Mutating a minibinder against a DUF2513 domain-containing protein

The target is a DUF2513 domain-containing protein from Eubacteriales.

Target sequence: MELNADCVRDVLISLEGCEFHEHMTLDMLVDKLPDYSEEQLWYTCLKLEEGGYLDLMTVQMLRMTMPAIKQINSITFAGHEFLNTVRENKNWKKAKDIAKAAGAFSIKALGDIAKEVAAAAIKAALQSPP

Starting binder sequence: SLEARKERRVERVKIVMAAEIAGYSDQIFDLLLQHDRDADAARGDEGRLAALERDKQRKQAALRAKRRATRARYERRIDRIRA

Folding the sequences together gives this model.
């Protein structure tokens, strides 16, 4: 299954909107993000955990190789840093375009590119005072 | 102050809401695990597997609807407290 960059950002935005005491689950993401299939959301969460952006509670399945997600414990510190770099729509669009042109199809590559795009935007703002 | 008392009431309602929502989420997850066990036992029986899938989806939809209704009820209570 191919990783969808917009799904990655949409998942993180949705989870950020949850309050501290809320019980975050994959099933809640299915309700909040109906434009993505459950399989896409499941895969995205597993890859975000692999990348160190989410902390998941998982249970091994009998019929499937991918684990069931019982709970999404938190967005990690790295996950929050990633979200902050991709939150701005202009920066996100640039990061996706650069990643596609470079053939970079991983969450890590998107994060590295988004960080460079954000840094360039800050540098430009400091050199163009109001 | 009045505003501080309102927000403490809201926080207590949110804690109760979260617990009830978590209860539905736990039931939905348990349904997933039970379906996994039943489907494993029905391996090779395509008619039984299809029936199990329809049953799971029906039960999930019902639990999701109850969870949405519960959240809406508590959110309306919070809105009334803040009004």
């Amino acid at each position: 299954m191919e990783l969808n960059a917009d799904c990655v950002r949409d998942v993180l935005i949705s989870l950020e909107g949850c309050e501290f005491h809320e019980h975050m689950t994959l099933d809640m993401l299915v309700d909040k993000l109906p434009d993505y299939s459950e399989e896409q959301l499941w895969y995205t969460c597993l890859k975000l955990e692999e990348g160190g952006y989410l902390d998941l509670m998982t249970v091994q399945m009998l019929r499937m190789t991918m684990p069931a997600i019982k709970q999404i414990n938190s967005i990690t510190f790295a996950g929050h840093e990633f979200l902050n770099t991709v939150r701005e729509n202009k920066n996100w669009k640039k990061a996706k375009d650069i990643a596609k042109a470079a053939g970079a199809f991983s969450i890590k590559a998107l994060g590295d590119i988004a960080k460079e795009v954000a840094a360039a935007a800050i540098k430009a703002a400091l050199q163009s005072p109001p | 102050s009045l505003e501080a008392r309102k927000e403490r009431r809201v926080e207590r309602v949110k804690i109760v809401m979260a617990a009830e929502i978590a209860g539905y989420s736990d039931q939905i997850f348990d349904l997933l695990l039970q379906h996994d066990r039943d489907a494993d036992a029905a391996r090779g029986d395509e008619g039984r597997l299809a029936a199990l899938e329809r049953d799971k989806q029906r039960k999930q939809a019902a639990l999701r609807a109850k969870r949405r209704a519960t959240r809406a009820r508590y959110e309306r209570r919070i809105d009334r407290i803040r009004a």

All structures and outcomes here are a structural model's predictions, unverified by measurement.

Step 1 makes A18S and L49F. Binder Ala18, on the first helix, rests against target His21, and Leu49, on the second, grazes target Arg63. The pair is predicted to be neutral for binding. Serine only brushes target His21 and Glu22, and phenylalanine remains marginal.

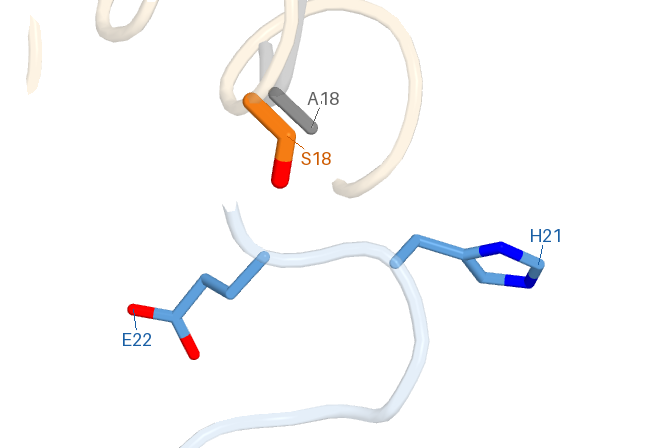
A18S beside target His21 and Glu22, with the old side chain gray, the new orange and target residues blue. In every panel, a dashed line is a polar contact in that particular model; the text goes by what most predictions agree on, which may be fewer bonds.

Step 2 combines L49F with R43N, replacing a binder loop arginine near the like-charged target Arg63. Placed in the running best, these leave predicted binding where it was. Asn43 finds no lasting partner and Phe49 leans on target Arg63, so easing the repulsion apparently offers little.

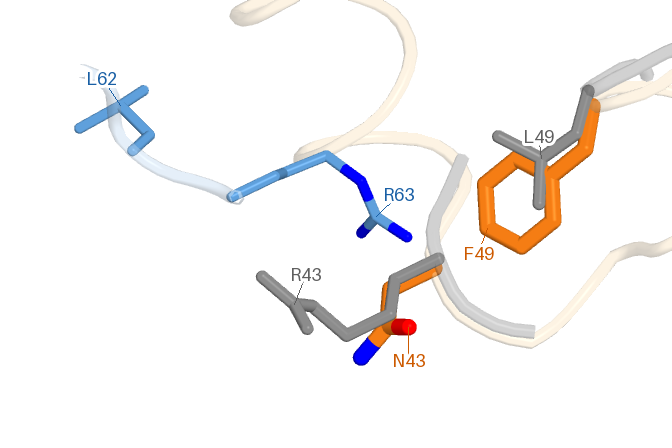
R43N and L49F with target Leu62 and Arg63.

Step 3 tries A18Y and S25N. Binder Ala18 meets target His21, while Ser25 skims target Thr25 and Met28. The mutant is classed as affinity-enhancing in the model and becomes the running best. Tyr18 lies across target Glu19, His21 and Glu22 and hydrogen-bonds to Glu19. Asn25 settles against target Thr25 and Met28, though binder Ala22 leaves target His23. Fuller coverage of this loop probably helps, but neither mutation is isolated.

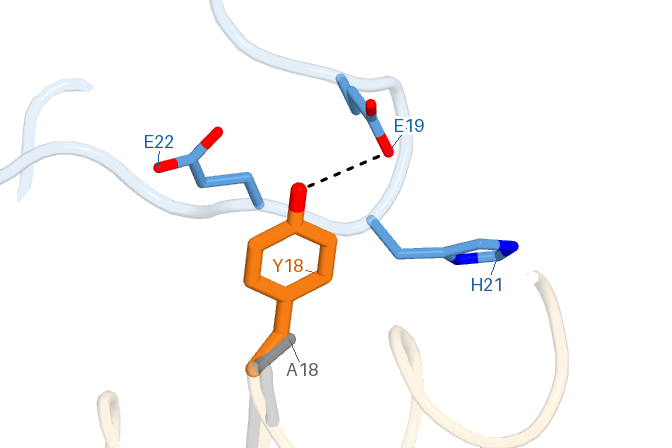
A18Y with target Glu19, His21 and Glu22.

Step 4 introduces E11L and R67F. Binder Glu11 grazes target His21, and Arg67 forms salt bridges with target Asp27 and Asp31 while touching Met28. With these in place, the binder is predicted to bind more weakly. Leu11 stays peripheral, and Phe67 merely rests on target Asp31. The likely cost is an uncharged ring replacing two salt bridges.

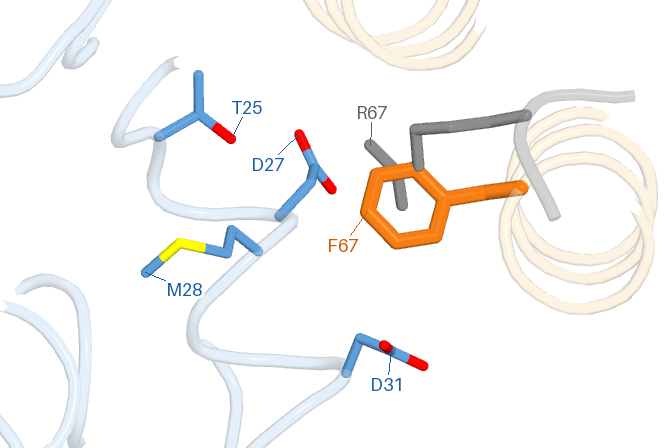
R67F with target Thr25, Asp27, Met28 and Asp31.

Step 5 makes D26N and D40E. Binder Asp26 is just within reach of target Lys70, and Asp40 sits against target Leu62 and Arg63. The pair has no computed effect on binding. Both replacements keep essentially the same contacts.

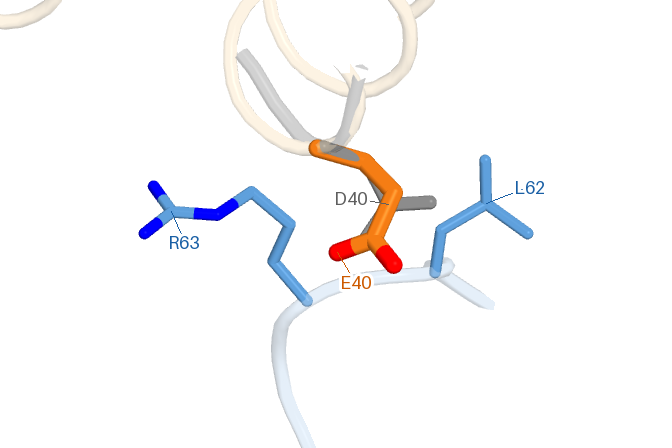
D40E with target Leu62 and Arg63.

Step 6 tests N25S and L32R. Binder Asn25 contacts target Thr25 and Met28, while Leu32 skims target Met61 and Ala68. The combination is modelled as neutral for binding. Arg32 reaches target Trp42 and Met61, but Ser25 pulls back and contacts elsewhere with target Asp27 and Arg63 disappear. Gains and losses may cancel.

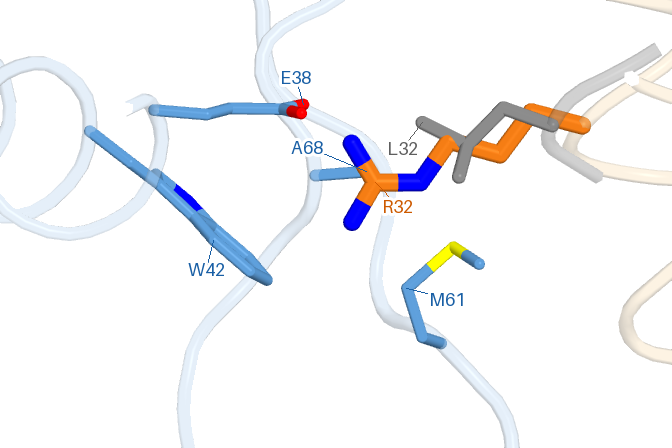
L32R with target Glu38, Trp42, Met61 and Ala68.

Step 7 takes D40E alone, lengthening the binder acid beside target Leu62 and Arg63. In the running best, it leaves expected binding unchanged. Glutamate touches the same two residues, so the extra carbon seems tolerated without adding anything.

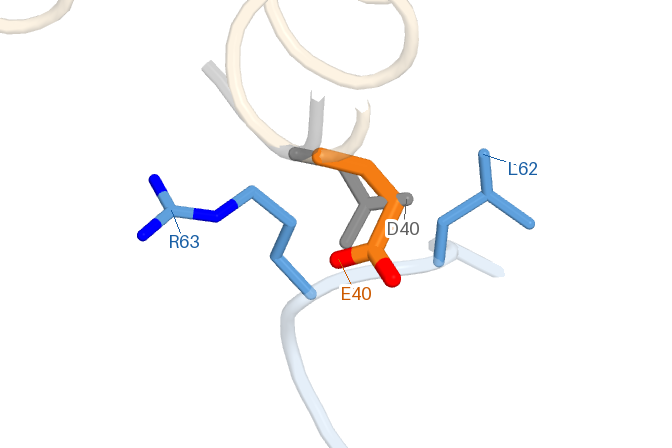
D40E alongside target Leu62 and Arg63.

Step 8 makes Q60R on the binder's second helix, where glutamine hardly reaches target Asp27. The predicted class is affinity-enhancing, and the mutation is carried forward. Arg60 forms salt bridges with target Asp27 and Glu38, although binder Ile15 slips off target His21. A long, positive side chain plausibly suits this acidic patch.

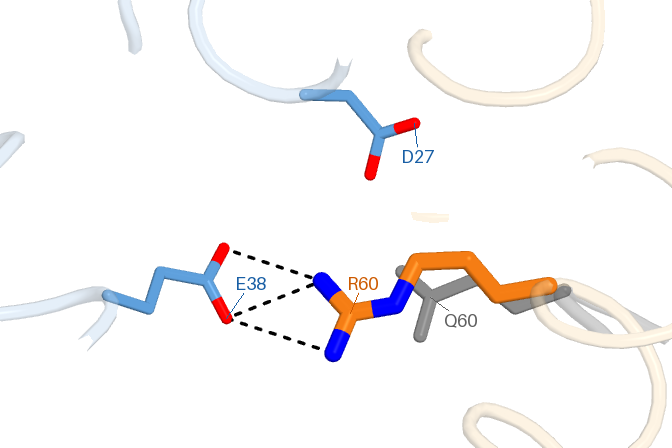
Q60R with target Asp27 and Glu38.

Step 9 pairs I28R with A39L on the first helix. Binder Ile28 lies against target Asp27, and Ala39 against target Arg63. Once they are introduced, the binder is expected to hold less tightly. Leu39 keeps the alanine's partner. Arg28 bridges to target Asp27 and Glu38, but binder Arg60 and Arg64 both lose their bridges to Asp27, suggesting competition for one carboxylate.

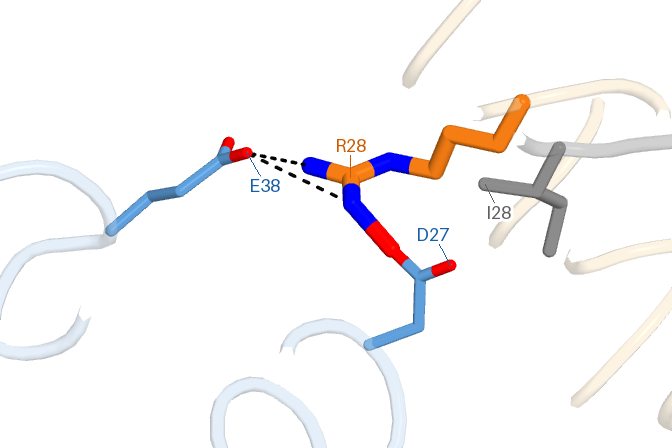
I28R with target Asp27 and Glu38.

Step 10 isolates I28R, again replacing the isoleucine beside target Asp27. Its computed effect on binding is unfavorable. The same exchange of salt bridges occurs, with binder Arg64 turning to target Asp31, and binder Asn25 again leaves target Met28. Arg28 seems to displace existing interactions, which is costly in this background.

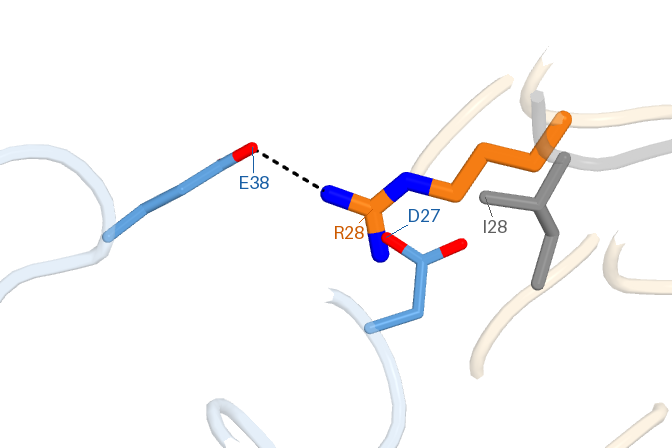
I28R alone, with target Asp27 and Glu38.

Step 11 combines I28R, H35L and A39L. Binder Ile28 touches target Asp27, Ala39 touches target Arg63, and His35 has no consistent partner. The set is predicted to be favorable for binding, and all three enter the running best. Arg28 again bridges to target Asp27 and Glu38, Leu39 stays on target Arg63, and Leu35 meets target Met64. Binder Asn25 moves to target Asp27. Only H35L separates this design from step 9, so it makes the difference here, probably through hydrophobic contact with the methionine.

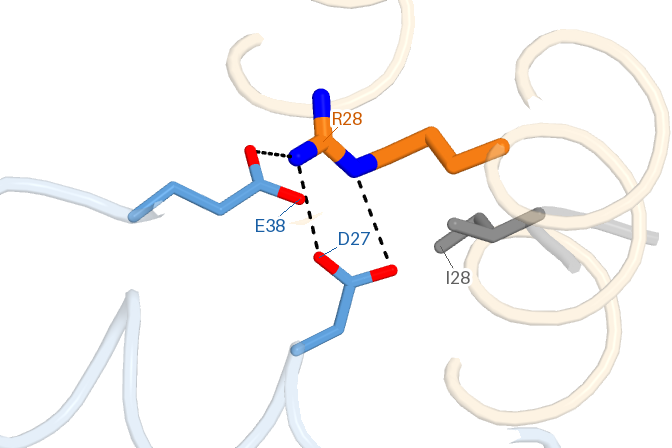
I28R with target Asp27 and Glu38, in the triple mutant.

Step 12 makes L2R near the binder's amino terminus, where leucine is clear of the target. Added to the running best, it does not shift modelled binding. Arginine is also out of contact, which likely explains the indifference.

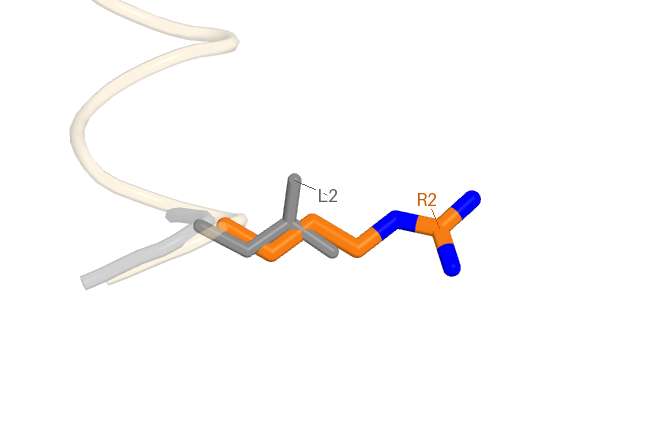
L2R, with no target residue close enough to draw.

Step 13 introduces R64V and R67H. Binder Arg64 hydrogen-bonds to the backbone of target Val30 and pairs with Asp31, while Arg67 bridges to target Asp27 and Asp31. The model classes the mutant as strongly affinity-reducing. Both replacements only graze target Asp31, and binder Arg28 loses its bridge to target Glu38. Shorter, largely uncharged side chains apparently cannot hold this acidic helix, though the two losses cannot be separated.

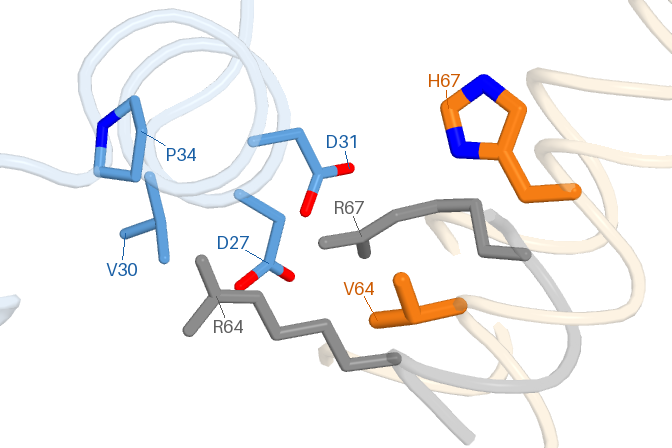
R64V and R67H with target Asp27, Val30, Asp31 and Pro34.

Step 14 tries L2R, L49E and E75Q. Binder Leu49 brushes target Arg63, while Leu2 and Glu75 engage nothing on the target. With all three, predicted binding is neither tighter nor weaker. Arg2 and Gln75 remain uninvolved. Glu49 gains a salt bridge to target Arg63, perhaps too exposed to water to matter.

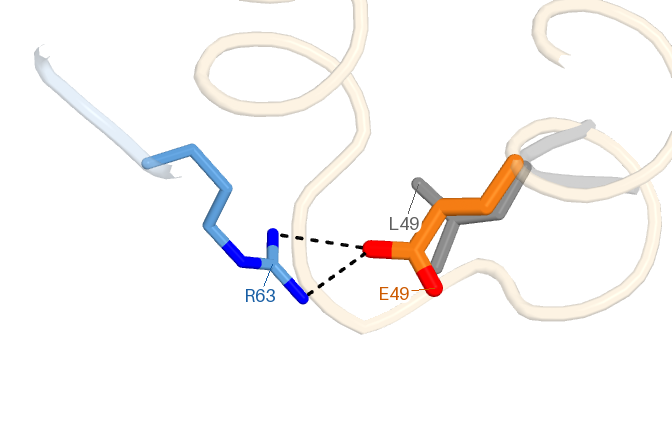
L49E with target Arg63.

Step 15 makes D36T and L39E. Binder Asp36 nestles against the target loop from Met61 to Met64, hydrogen-bonding to the backbone of Leu62, Arg63 and Met64. Binder Leu39 rests on target Arg63. The computed effect on binding is very unfavorable. Thr36 still touches both methionines but loses the hydrogen bonds, and Glu39 disengages. A carboxylate accepts backbone hydrogen bonds well, so losing Asp36 is the likelier cause, though it is not tested alone.

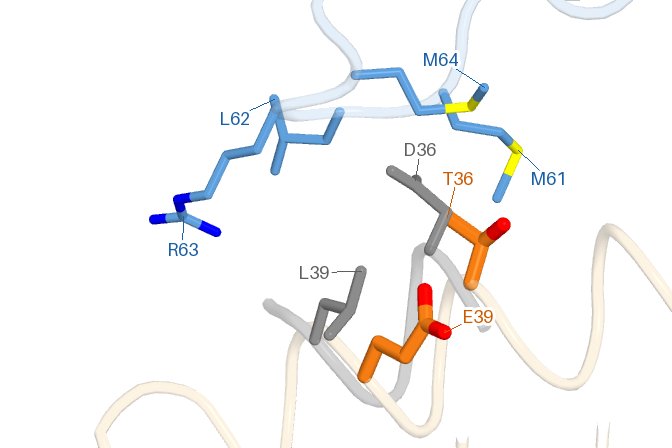
D36T and L39E with target Met61, Leu62, Arg63 and Met64.

Step 16 tests Y18M and D40E. Binder Tyr18 covers target Glu19, His21 and Glu22, and Asp40 touches target Leu62. The pair is modelled as unfavorable for binding. Glu40 keeps its contact, while Met18 retains target His21 and Glu22 but loses Glu19 and its hydrogen bond. Since D40E made no difference earlier, the missing tyrosine probably accounts for the drop.

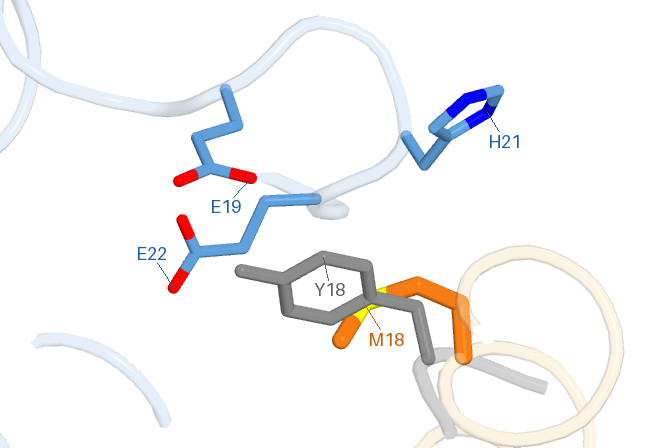
Y18M with target Glu19, His21 and Glu22.

Step 17 makes I15L, K56Y and E75Q. Binder Ile15 lies against target His21, while Lys56 and Glu75 have no stable target partners. Placed in the running best, they sharply weaken predicted binding. Leu15 still meets target His21, and the other two remain unengaged. Binder Glu11 loses its hydrogen bond to target His21 and binder Arg28 its bridge to target Glu38, but the contacts do not readily explain so large a decline.

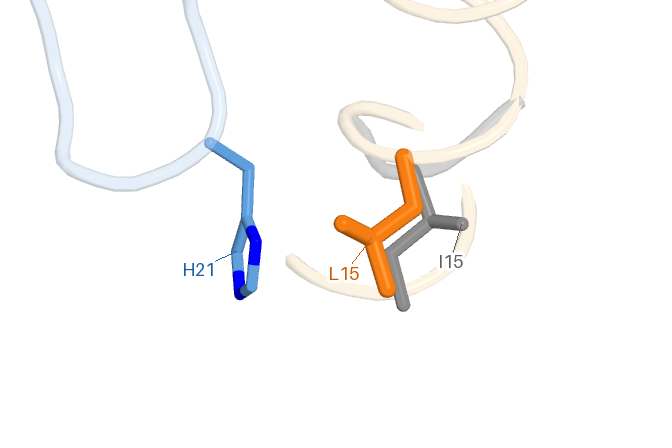
I15L with target His21, the old binder overlaid on the new pose.

The best design overall comes from step 11 and carries A18Y, S25N, I28R, H35L, A39L and Q60R. It is predicted to bind far better than the start, with a confidently modelled interface.

Final binder sequence: SLEARKERRVERVKIVMYAEIAGYNDQRFDLLLQLDRDLDAARGDEGRLAALERDKQRKRAALRAKRRATRARYERRIDRIRA

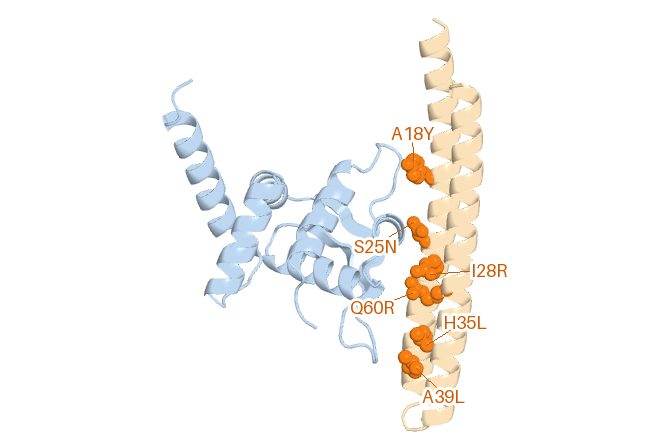
The final complex, with the target pale blue, the binder pale orange and side chains that differ from the start as orange spheres.

For this target, the predictions favor arginines at binder positions 60, 64 and 67, facing the acidic target residues Asp27, Asp31 and Glu38. They also favor aspartate at 36 to grip the backbone of the target's Leu62 to Met64 loop, with leucine at 35 against Met64. At binder position 18 they favor tyrosine, which both covers the target's Glu19 to Glu22 loop and donates a hydrogen bond. Binder Phe29, against target Val59, Ala68, Ile69 and Lys70, and Lys14, paired with target Glu19, also contribute contacts but are never varied.

The predictions argue against removing the positive charges at binder positions 64 and 67, or trading away the hydrogen bonds of Asp36 and Tyr18. Arginine at 28 appears in an improved design only alongside Leu35, so a new salt bridge should be weighed against those it displaces. The substitutions tried at binder positions 2, 40, 43 and 49 offer little predicted gain.